The target is a flavodoxin-like domain-containing protein from Methanobrevibacter.

Target sequence: MNLIIYFSAEGHTKKAAFKLHELISSEIFEIKTEIPYPDDHKKLLEAAKKQWKNREVVELENDINIDKFDTIYLCYPNWFGTLPLAVASFLKSHDFTDKKITAICTHGGSGLGNSLKDIKKLAAGVNIKGSLAIYSEDIK

Starting nanobody, numbered sequentially along its chain: QLQLVESGGGLVQAGGSLRLSCTASGSVFAMGWFRQGPGKEREFVAYIPVQVLDTYYADSVKGRFTISRDNAKNTLYLQMNSLKSEDTAVYYCAALDAGQPFALVWGKGTRVTVSS

A model of the two together, with the target as the first chain:
């Protein structure tokens, strides 16, 4: 069973996740934060940077039981050289023993950054099977 | 833009076999086969992620069809065995372009006819 999990603040990652969903038979899940990020790009960056510098724990509004899924496509933007804190919160809250993750990272030019290392650290027991870095402006 | 070229369709008797091929002109993240039978909607047949060897099949073709990929030739195969009249369809190759733009791309299709 395949699961697509994505976090998206500006819509680029959501678009990529749904393109993947068109090809891959899967369920799809959006990570939603309890306090939404601003729509304005500049305000979004300011809010995200403040959270990152303060090492905030980002509370999530929703969850999904991952037990029945053995393959997960994790879609996220590169924020400050790694995955967003919302994604970190999701990974910490689940047991990924015997789960396979393929990472799909959208970026403005910095590629994956340290996100694979952080996934391995945060997702206990995970097997990372692959990755793809997608330049956000090239998602059609 | 990524291009997909299918081949290998044709007329075959029930119980027979056929192999479809799809060659991609560029880098792909995942490839798959879909089909559309007469008067039916397009349906999933099988797919394969390029970076892993895991394969996924529609229930109606499990045990009869085998999807595989030759990475050196950038070519996707579908080996179809024990063909039934219900397998009659236009078979479409689909791929997620791993390059830029990131997009789902479809081939023009190849016709398979299974006669009784």
């Amino acid at each position: 069973m395949n699961l697509i999990i994505y976090f998206s603040a500006e819509g680029h990652t959501k678009k990529a996740a749904f393109k993947l969903h068109e090809l891959i038979s899967s369920e799809i899940f959006e990570i939603k934060t309890e306090i939404p990020y601003p729509d304005d790009h500049k305000k979004l960056l300011e809010a995200a940077k403040k959270q990152w510098k303060n090492r905030e724990v980002v509370e999530l509004e929703n969850d999904i039981n991952i037990d029945k899924f053995d393959t997960i496509y994790l879609c996220y933007p590169n924020w400050f050289g790694t995955l967003p804190l919302a994604v970190a919160s999701f990974l910490k809250s689940h047991d990924f023993t015997d789960k396979k993750i393929t990472a799909i990272c959208t970026h403005g030019g910095s590629g994956l950054g340290n996100s694979l290392k952080d996934i391995k650290k945060l997702a206990a027991g995970v097997n990372i099977k692959g990755s793809l870095a997608i330049y956000s402006e090239d998602i059609k | 833009q990524l291009q997909l070229v299918e081949s290998g369709g044709g007329l075959v008797q029930a119980g027979g076999s056929l192999r479809l091929s799809c060659t991609a002109s560029g880098s792909v993240f995942a490839m798959g086969w879909f089909r559309q039978g007469p008067g039916k909607e397009r349906e999933f047949v099988a797919y394969i992620p390029v970076q892993v060897l895991d394969t996924y099949y529609a229930d109606s073709v499990k045990g009869r069809f085998t999807i595989s990929r030759d990475n050196a030739k950038n070519t996707l195969y579908l080996q179809m065995n024990s063909l039934k009249s219900e397998d009659t369809a236009v078979y479409y190759c689909a791929a997620l372009d791993a390059g830029q733009p990131f997009a789902l791309v479809w081939g023009k299709g190849t016709r398979v006819t299974v006669s009784s």

Every structure and binding effect described here was computed, not measured.

The first design made the change Y47W. The nanobody's Tyr47 hydrogen-bonded to Asn2 of the target and rested against its Ile24. The tryptophan version came out behind the start in the prediction. It could not be placed reliably on the target, so there were no new contacts to inspect. The larger ring, which lacks tyrosine's hydroxyl, may have been a poor fit beside Asn2.

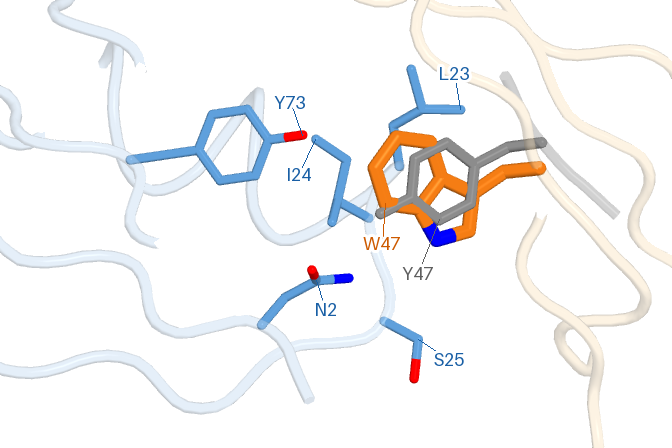
Y47W, with the old side chain in gray, the new one in orange, and target residues including Asn2, Ile24 and Tyr73 in blue. Here and below, any dashes link polar atoms that lie close in one sampled model; the text follows the consensus of the predictions, so the two can differ.

Working again from the start, Q100R replaced a glutamine that lay against the target's Asp138 and hydrogen-bonded to it. This was predicted to improve binding greatly, giving a new best design so far. Arg100 formed a salt bridge with Asp138 and also reached the target's Tyr135. Arginine probably suited the spot because it offers both a positive charge for the carboxylate and a long side chain to lay against an aromatic ring.

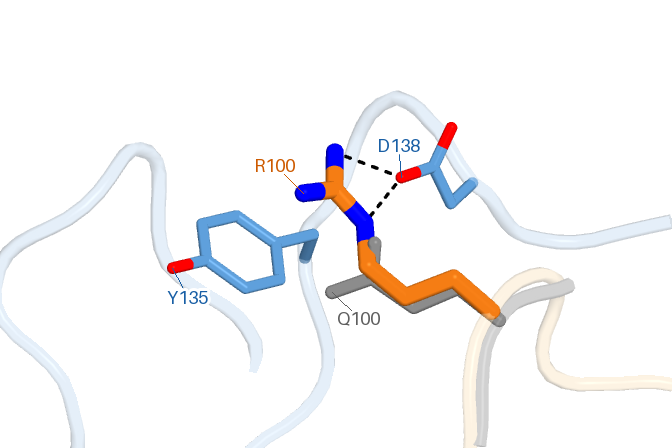
Q100R beside the target's Tyr135 and Asp138.

With Arg100 in place, A98S+A103R changed two alanines at the fringe of the interface: Ala98 grazed the target's Leu132, and Ala103 only just reached its Lys140. The pair scored above the best design so far, and both changes were carried forward. Ser98 stayed marginal, while Arg103 settled against Lys140. That added contact may have helped despite the two positive charges, but neither change was tested alone, so the credit cannot be assigned.

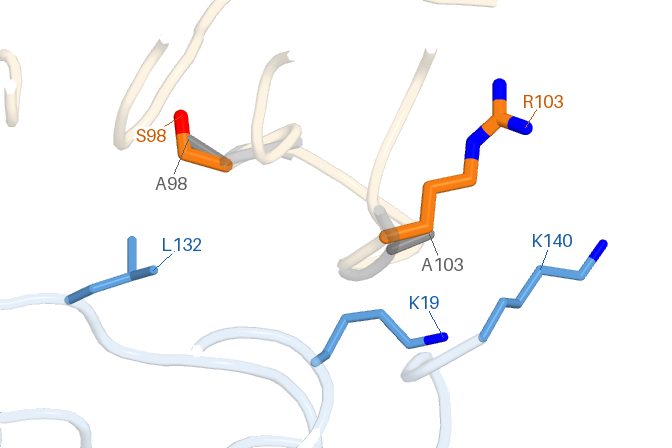
A98S+A103R with Lys19, Leu132 and Lys140 of the target.

R100A cut back the arginine that paired with the target's Asp138 and leaned on its Tyr135. The change was predicted to be highly deleterious. Ala100 still touched Asp138, but the salt bridge and the Tyr135 contact were gone, and the binder's neighboring Pro101 lost its own contact with Asp138. A methyl group apparently had neither the reach nor the charge that this patch rewarded.

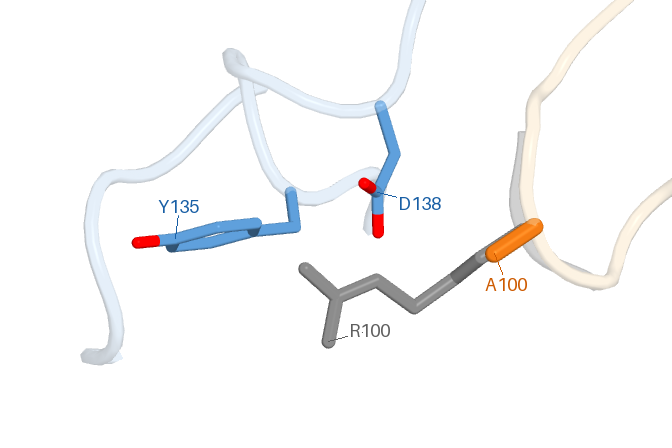
R100A next to target residues Tyr135 and Asp138.

The next design combined A30V+Q51S. The binder's Ala30 had only a glancing contact with the target's Leu23, while Gln51 hydrogen-bonded to the target backbone at Ser131. Together the changes were predicted to impair binding, and neither was kept. Val30 made fuller contact with the target's Leu23 and Ile24, but Ser51 lost the hydrogen bond and merely skimmed Lys129 and Gly130. Packing also shifted elsewhere. The missing bond may have outweighed the gains, though the two changes could not be separated.

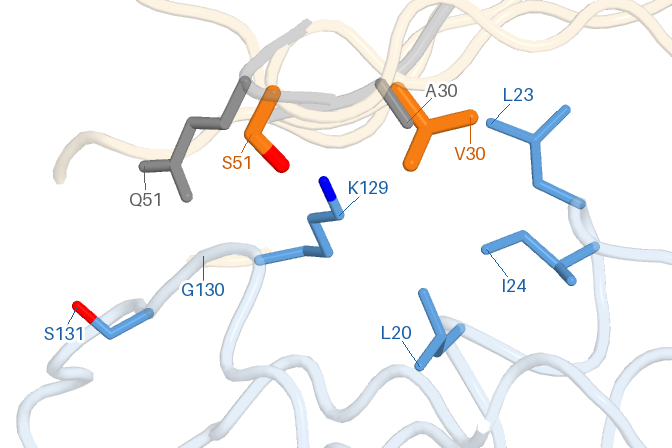
A30V+Q51S among target residues including Leu23, Ile24, Gly130 and Ser131.

V52T exchanged a valine lying against the target's Lys129 for threonine, which has nearly the same shape. This design came out ahead in the prediction and became the best design so far, with Thr52 joining Ser98, Arg100 and Arg103. The Lys129 contact remained, and the binder's Gln51 gained one with the target's Gly130. A hydroxyl may be more comfortable than a methyl beside a charged lysine, although no new hydrogen bond appeared.

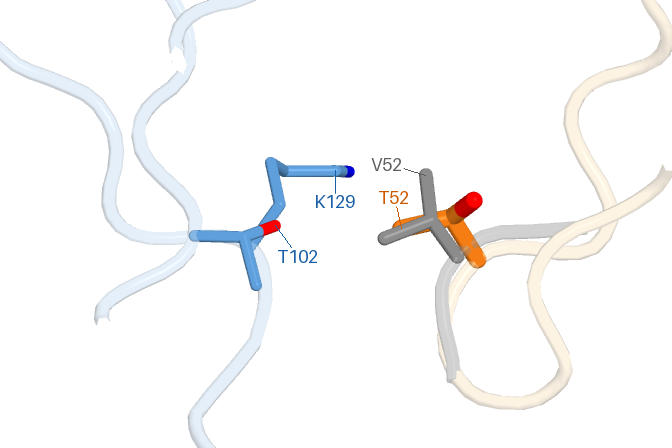
V52T with the target's Thr102 and Lys129.

In L96G+P101S, the changes fell on a leucine nestled against Lys19, Leu20 and Leu23 of a target helix, and on a proline touching the target's Asp138 and Lys140. The result scored far below the best design so far, and no dependable model of the complex emerged. Removing the leucine side chain and loosening the binder's loop at both positions could each have contributed.

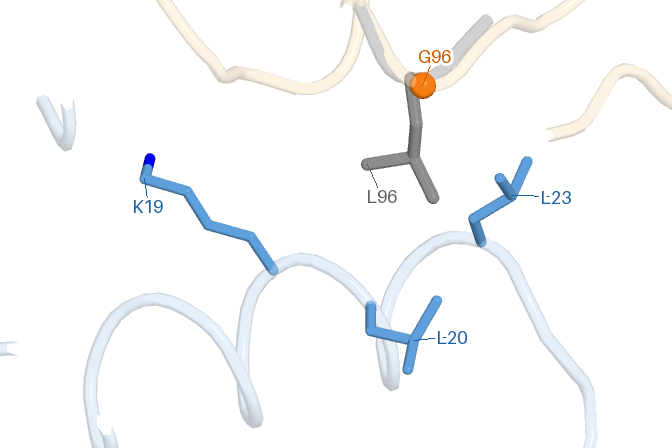
L96G facing the target's Lys19, Leu20 and Leu23.

F29N put asparagine in place of a phenylalanine that contacted the target's helix at Leu20 and its strands at Tyr73, Thr102, Ile104 and Leu132. It was predicted to be very harmful, and the nanobody's position on the target became uncertain. Those target residues form a largely hydrophobic pocket, where a small polar amide would probably leave empty space and give up water for little return.

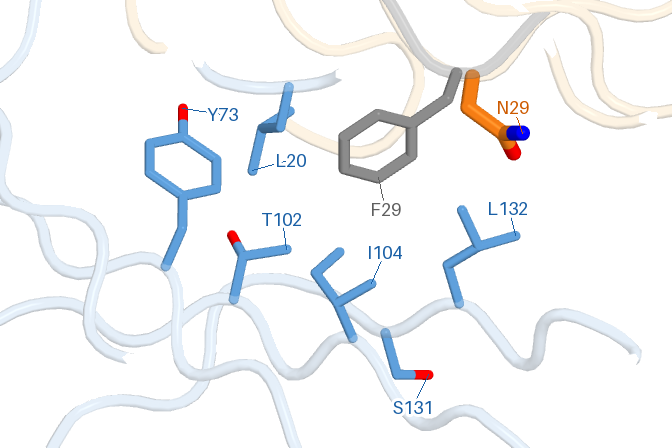
F29N amid target residues including Leu20, Tyr73, Ile104 and Leu132.

G32S added a side chain to the binder's Gly32, which sat just within reach of the target's Leu23. The design came out behind in the prediction. Ser32 pressed against Leu23 and hydrogen-bonded to its backbone, but other contacts moved. The binder's Tyr47 switched its hydrogen bond from the target's Asn2 to Tyr73, and the binder's Phe102 lost touch with the target's Leu20 and Ile139. Even a small addition here may have nudged the two surfaces out of alignment.

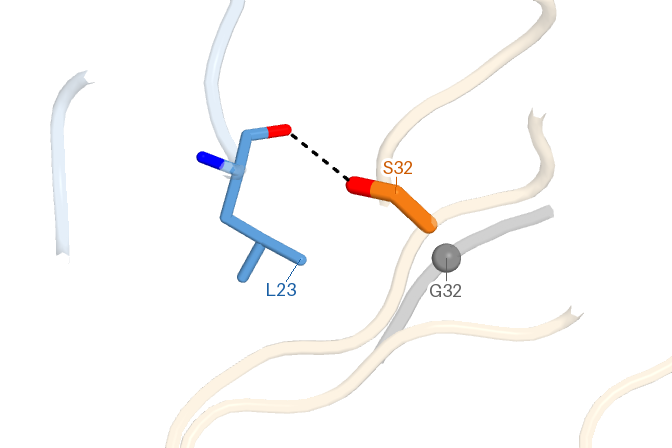
G32S alongside Leu23 of the target.

L96I swapped the leucine on the target's Lys19, Leu20 and Leu23 for its isomer. The change was predicted to be deleterious. Ile96 touched the same residues, and the binder's Arg100 even gained a salt bridge to the target's Glu137, so the contacts did not explain the result. Isoleucine branches closer to the backbone, which may have made for a less comfortable fit.

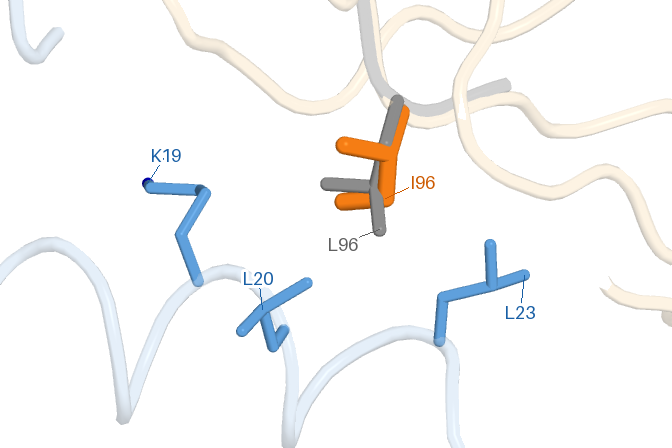
L96I with target residues Lys19, Leu20 and Leu23.

L96Y placed an aromatic ring where the same leucine met the target helix. This design scored far below the best design so far. Tyr96 kept the packing partners and added hydrogen bonds to the target backbone at Lys19, Leu20 and Leu23. However, the binder's Phe102 came away from the target's Ala16 and Lys19, and the binder's Phe44 from the target's Ser25. The ring probably took up too much room, suggesting that leucine's size and shape mattered more than extra hydrogen bonds.

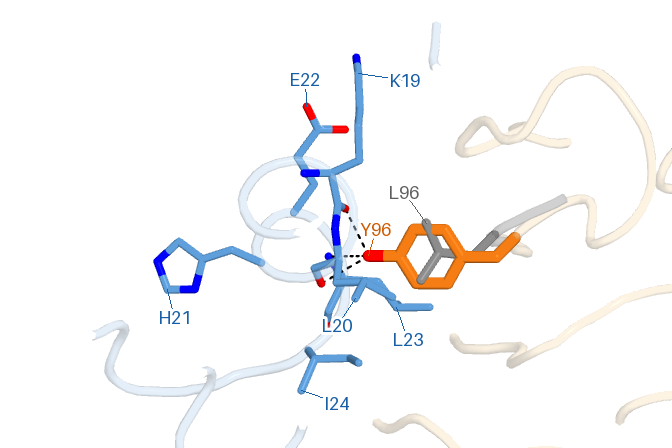
L96Y along the target's stretch from Lys19 to Ile24.

F29I offered a different hydrophobic side chain to the target pocket of Leu20, Tyr73, Thr102, Ile104 and Leu132, which Phe29 occupied. It was predicted to impair binding severely. Ile29 reached only Leu132, and the binder's Gln51 lost its hydrogen bond to the target's Ser131. Taken with the asparagine result, this suggested that being nonpolar was not enough, and that the pocket needed the length and breadth of the ring.

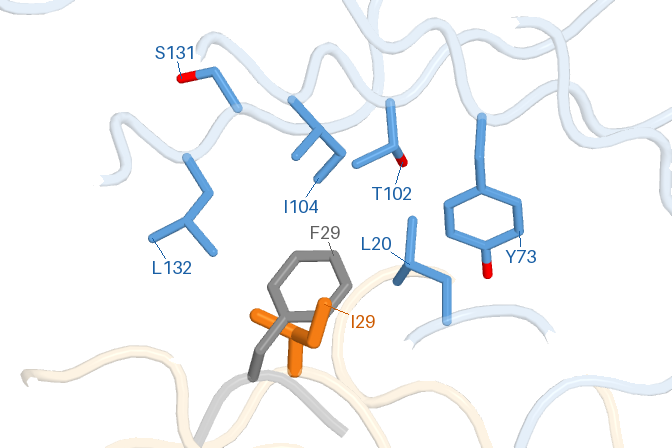
F29I with target residues including Leu20, Tyr73, Thr102, Ile104 and Leu132.

P101Y changed the proline that sat against Asp138 and Lys140 at the end of the target chain. The prediction put this design behind the best design so far. Tyr101 kept those contacts, but the binder's adjacent Arg100 no longer lay against the target's Tyr135 and Asp138, although its salt bridge survived. Proline restricts the backbone, and its likely contribution was to hold the arginine in position.

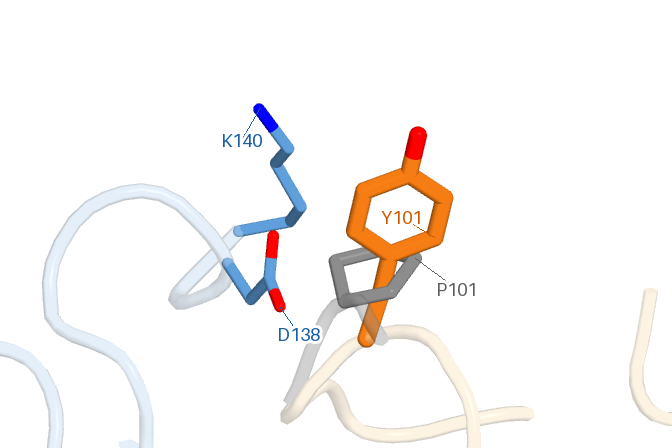
P101Y near the target's Asp138 and Lys140.

Q51N shortened, by one methylene, the glutamine that touched the target's Gly130 and hydrogen-bonded to the backbone of its Ser131. This was predicted to be strongly deleterious. Asn51 gave up those contacts and bonded to the target's Thr102 instead. The amide group was the same, so the likely problem was reach, with the new partner a poor substitute for the strand backbone.

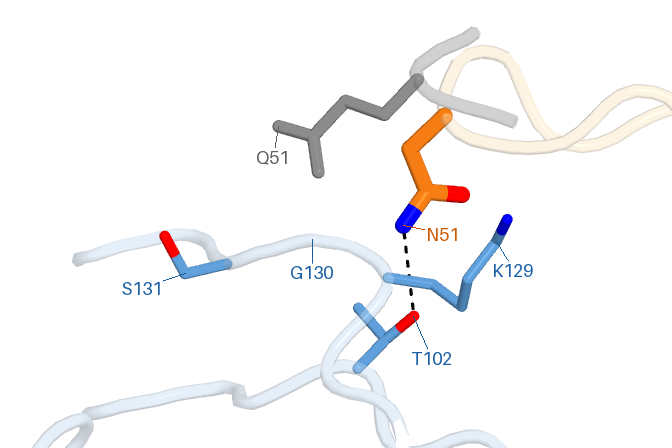
Q51N with Thr102, Lys129, Gly130 and Ser131 of the target.

T52F+R100W introduced two aromatic residues. Thr52 had rested on the target's Lys129, while Arg100 had contacted its Tyr135 and formed the salt bridge to Asp138. The pair came out far behind in the prediction. Both rings touched the same partners as before, but the salt bridge vanished, and the binder's Phe102 and Arg103 lost contact with the target's Leu20 and Lys140, respectively. Loss of the charge would fit the R100A result, though Phe52 may have shared the blame.

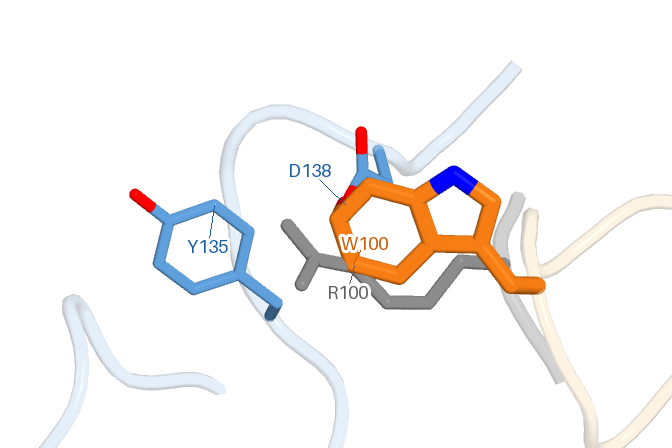
R100W beside Tyr135 and Asp138 of the target.

Q51I put a nonpolar side chain where glutamine met the target's Gly130 and bonded to the Ser131 backbone. It scored far below the best design so far. Ile51 still touched Gly130, but its side chain could not form a hydrogen bond. Serine, asparagine and isoleucine had all lost the link to Ser131, which pointed to that bond as the reason glutamine was favored.

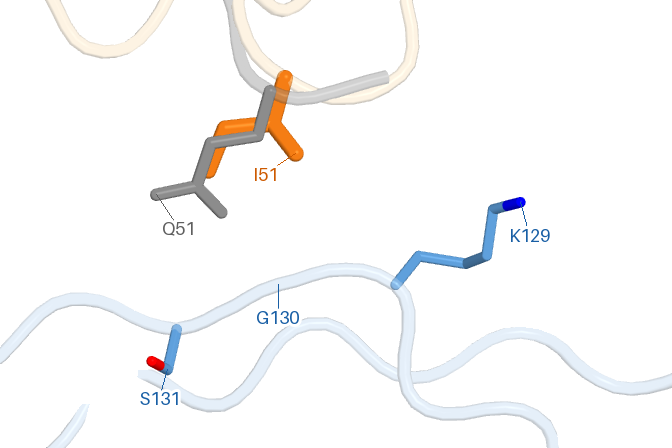
Q51I next to the target's Lys129, Gly130 and Ser131.

P101G replaced the proline on the target's Asp138 and Lys140 with glycine. The change was predicted to impair binding greatly. Gly101 made a backbone-to-backbone hydrogen bond with Lys140, but the binder's Arg100 lost both its packing against the target's Tyr135 and Asp138 and its salt bridge. A more flexible loop probably let the arginine drift. That would also explain why tyrosine, which spared the salt bridge, cost less.

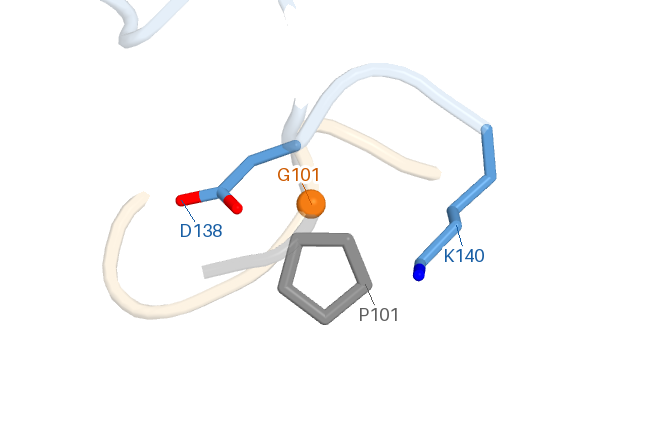
P101G with target residues Asp138 and Lys140.

D54Y changed a binder aspartate that formed a salt bridge with the target's Lys100. It was predicted to be harmful and was not kept. Tyr54 lay against the lysine, but contact with a neutral ring was apparently worth less than the pairing of opposite charges.

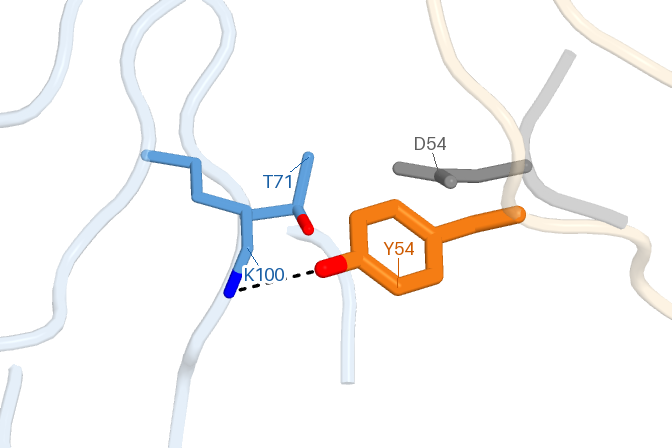
D54Y near the target's Thr71 and Lys100.

The best design overall carried V52T+A98S+Q100R+A103R. It came out far ahead of the start in the prediction, and its interface was modelled with confidence.

Final sequence: QLQLVESGGGLVQAGGSLRLSCTASGSVFAMGWFRQGPGKEREFVAYIPVQTLDTYYADSVKGRFTISRDNAKNTLYLQMNSLKSEDTAVYYCAALDSGRPFRLVWGKGTRVTVSS

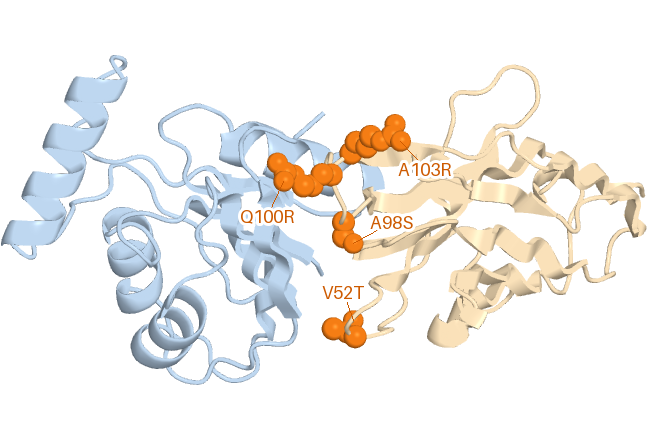
The whole final complex, with the target in pale blue, the nanobody in pale orange and the side chains that differ from the start as orange spheres.

Against this target, the predictions favored a closely fitted hydrophobic center. That meant phenylalanine at binder position 29 for the pocket between the target's helix and strands, and leucine at 96 against the helix. The binder's Phe102 was never varied, but it spanned the helix and the end of the target chain, and several designs that fell behind had disturbed it. Glycine was preferred to serine at binder position 32, and tyrosine to tryptophan at 47.

Around that center, the predictions favored polar side chains matched to their partners in length and charge. The binder's Arg100 paired with the target's Asp138 and lay on Tyr135, probably steadied by proline at binder position 101. Gln51 reached the target's Ser131 backbone, and Asp54 met the target's Lys100. Smaller predicted gains came from threonine at binder position 52 and from Ser98 and Arg103 together.

The changes to avoid, by these predictions, were those that shrank the hydrophobic anchors, crowded the target helix, removed a salt bridge or the bond to the target's Ser131, or loosened the loop carrying Arg100. A new hydrogen bond was no guarantee of progress: G32S, L96Y, Q51N and P101G each made one, lost existing contacts and came out behind.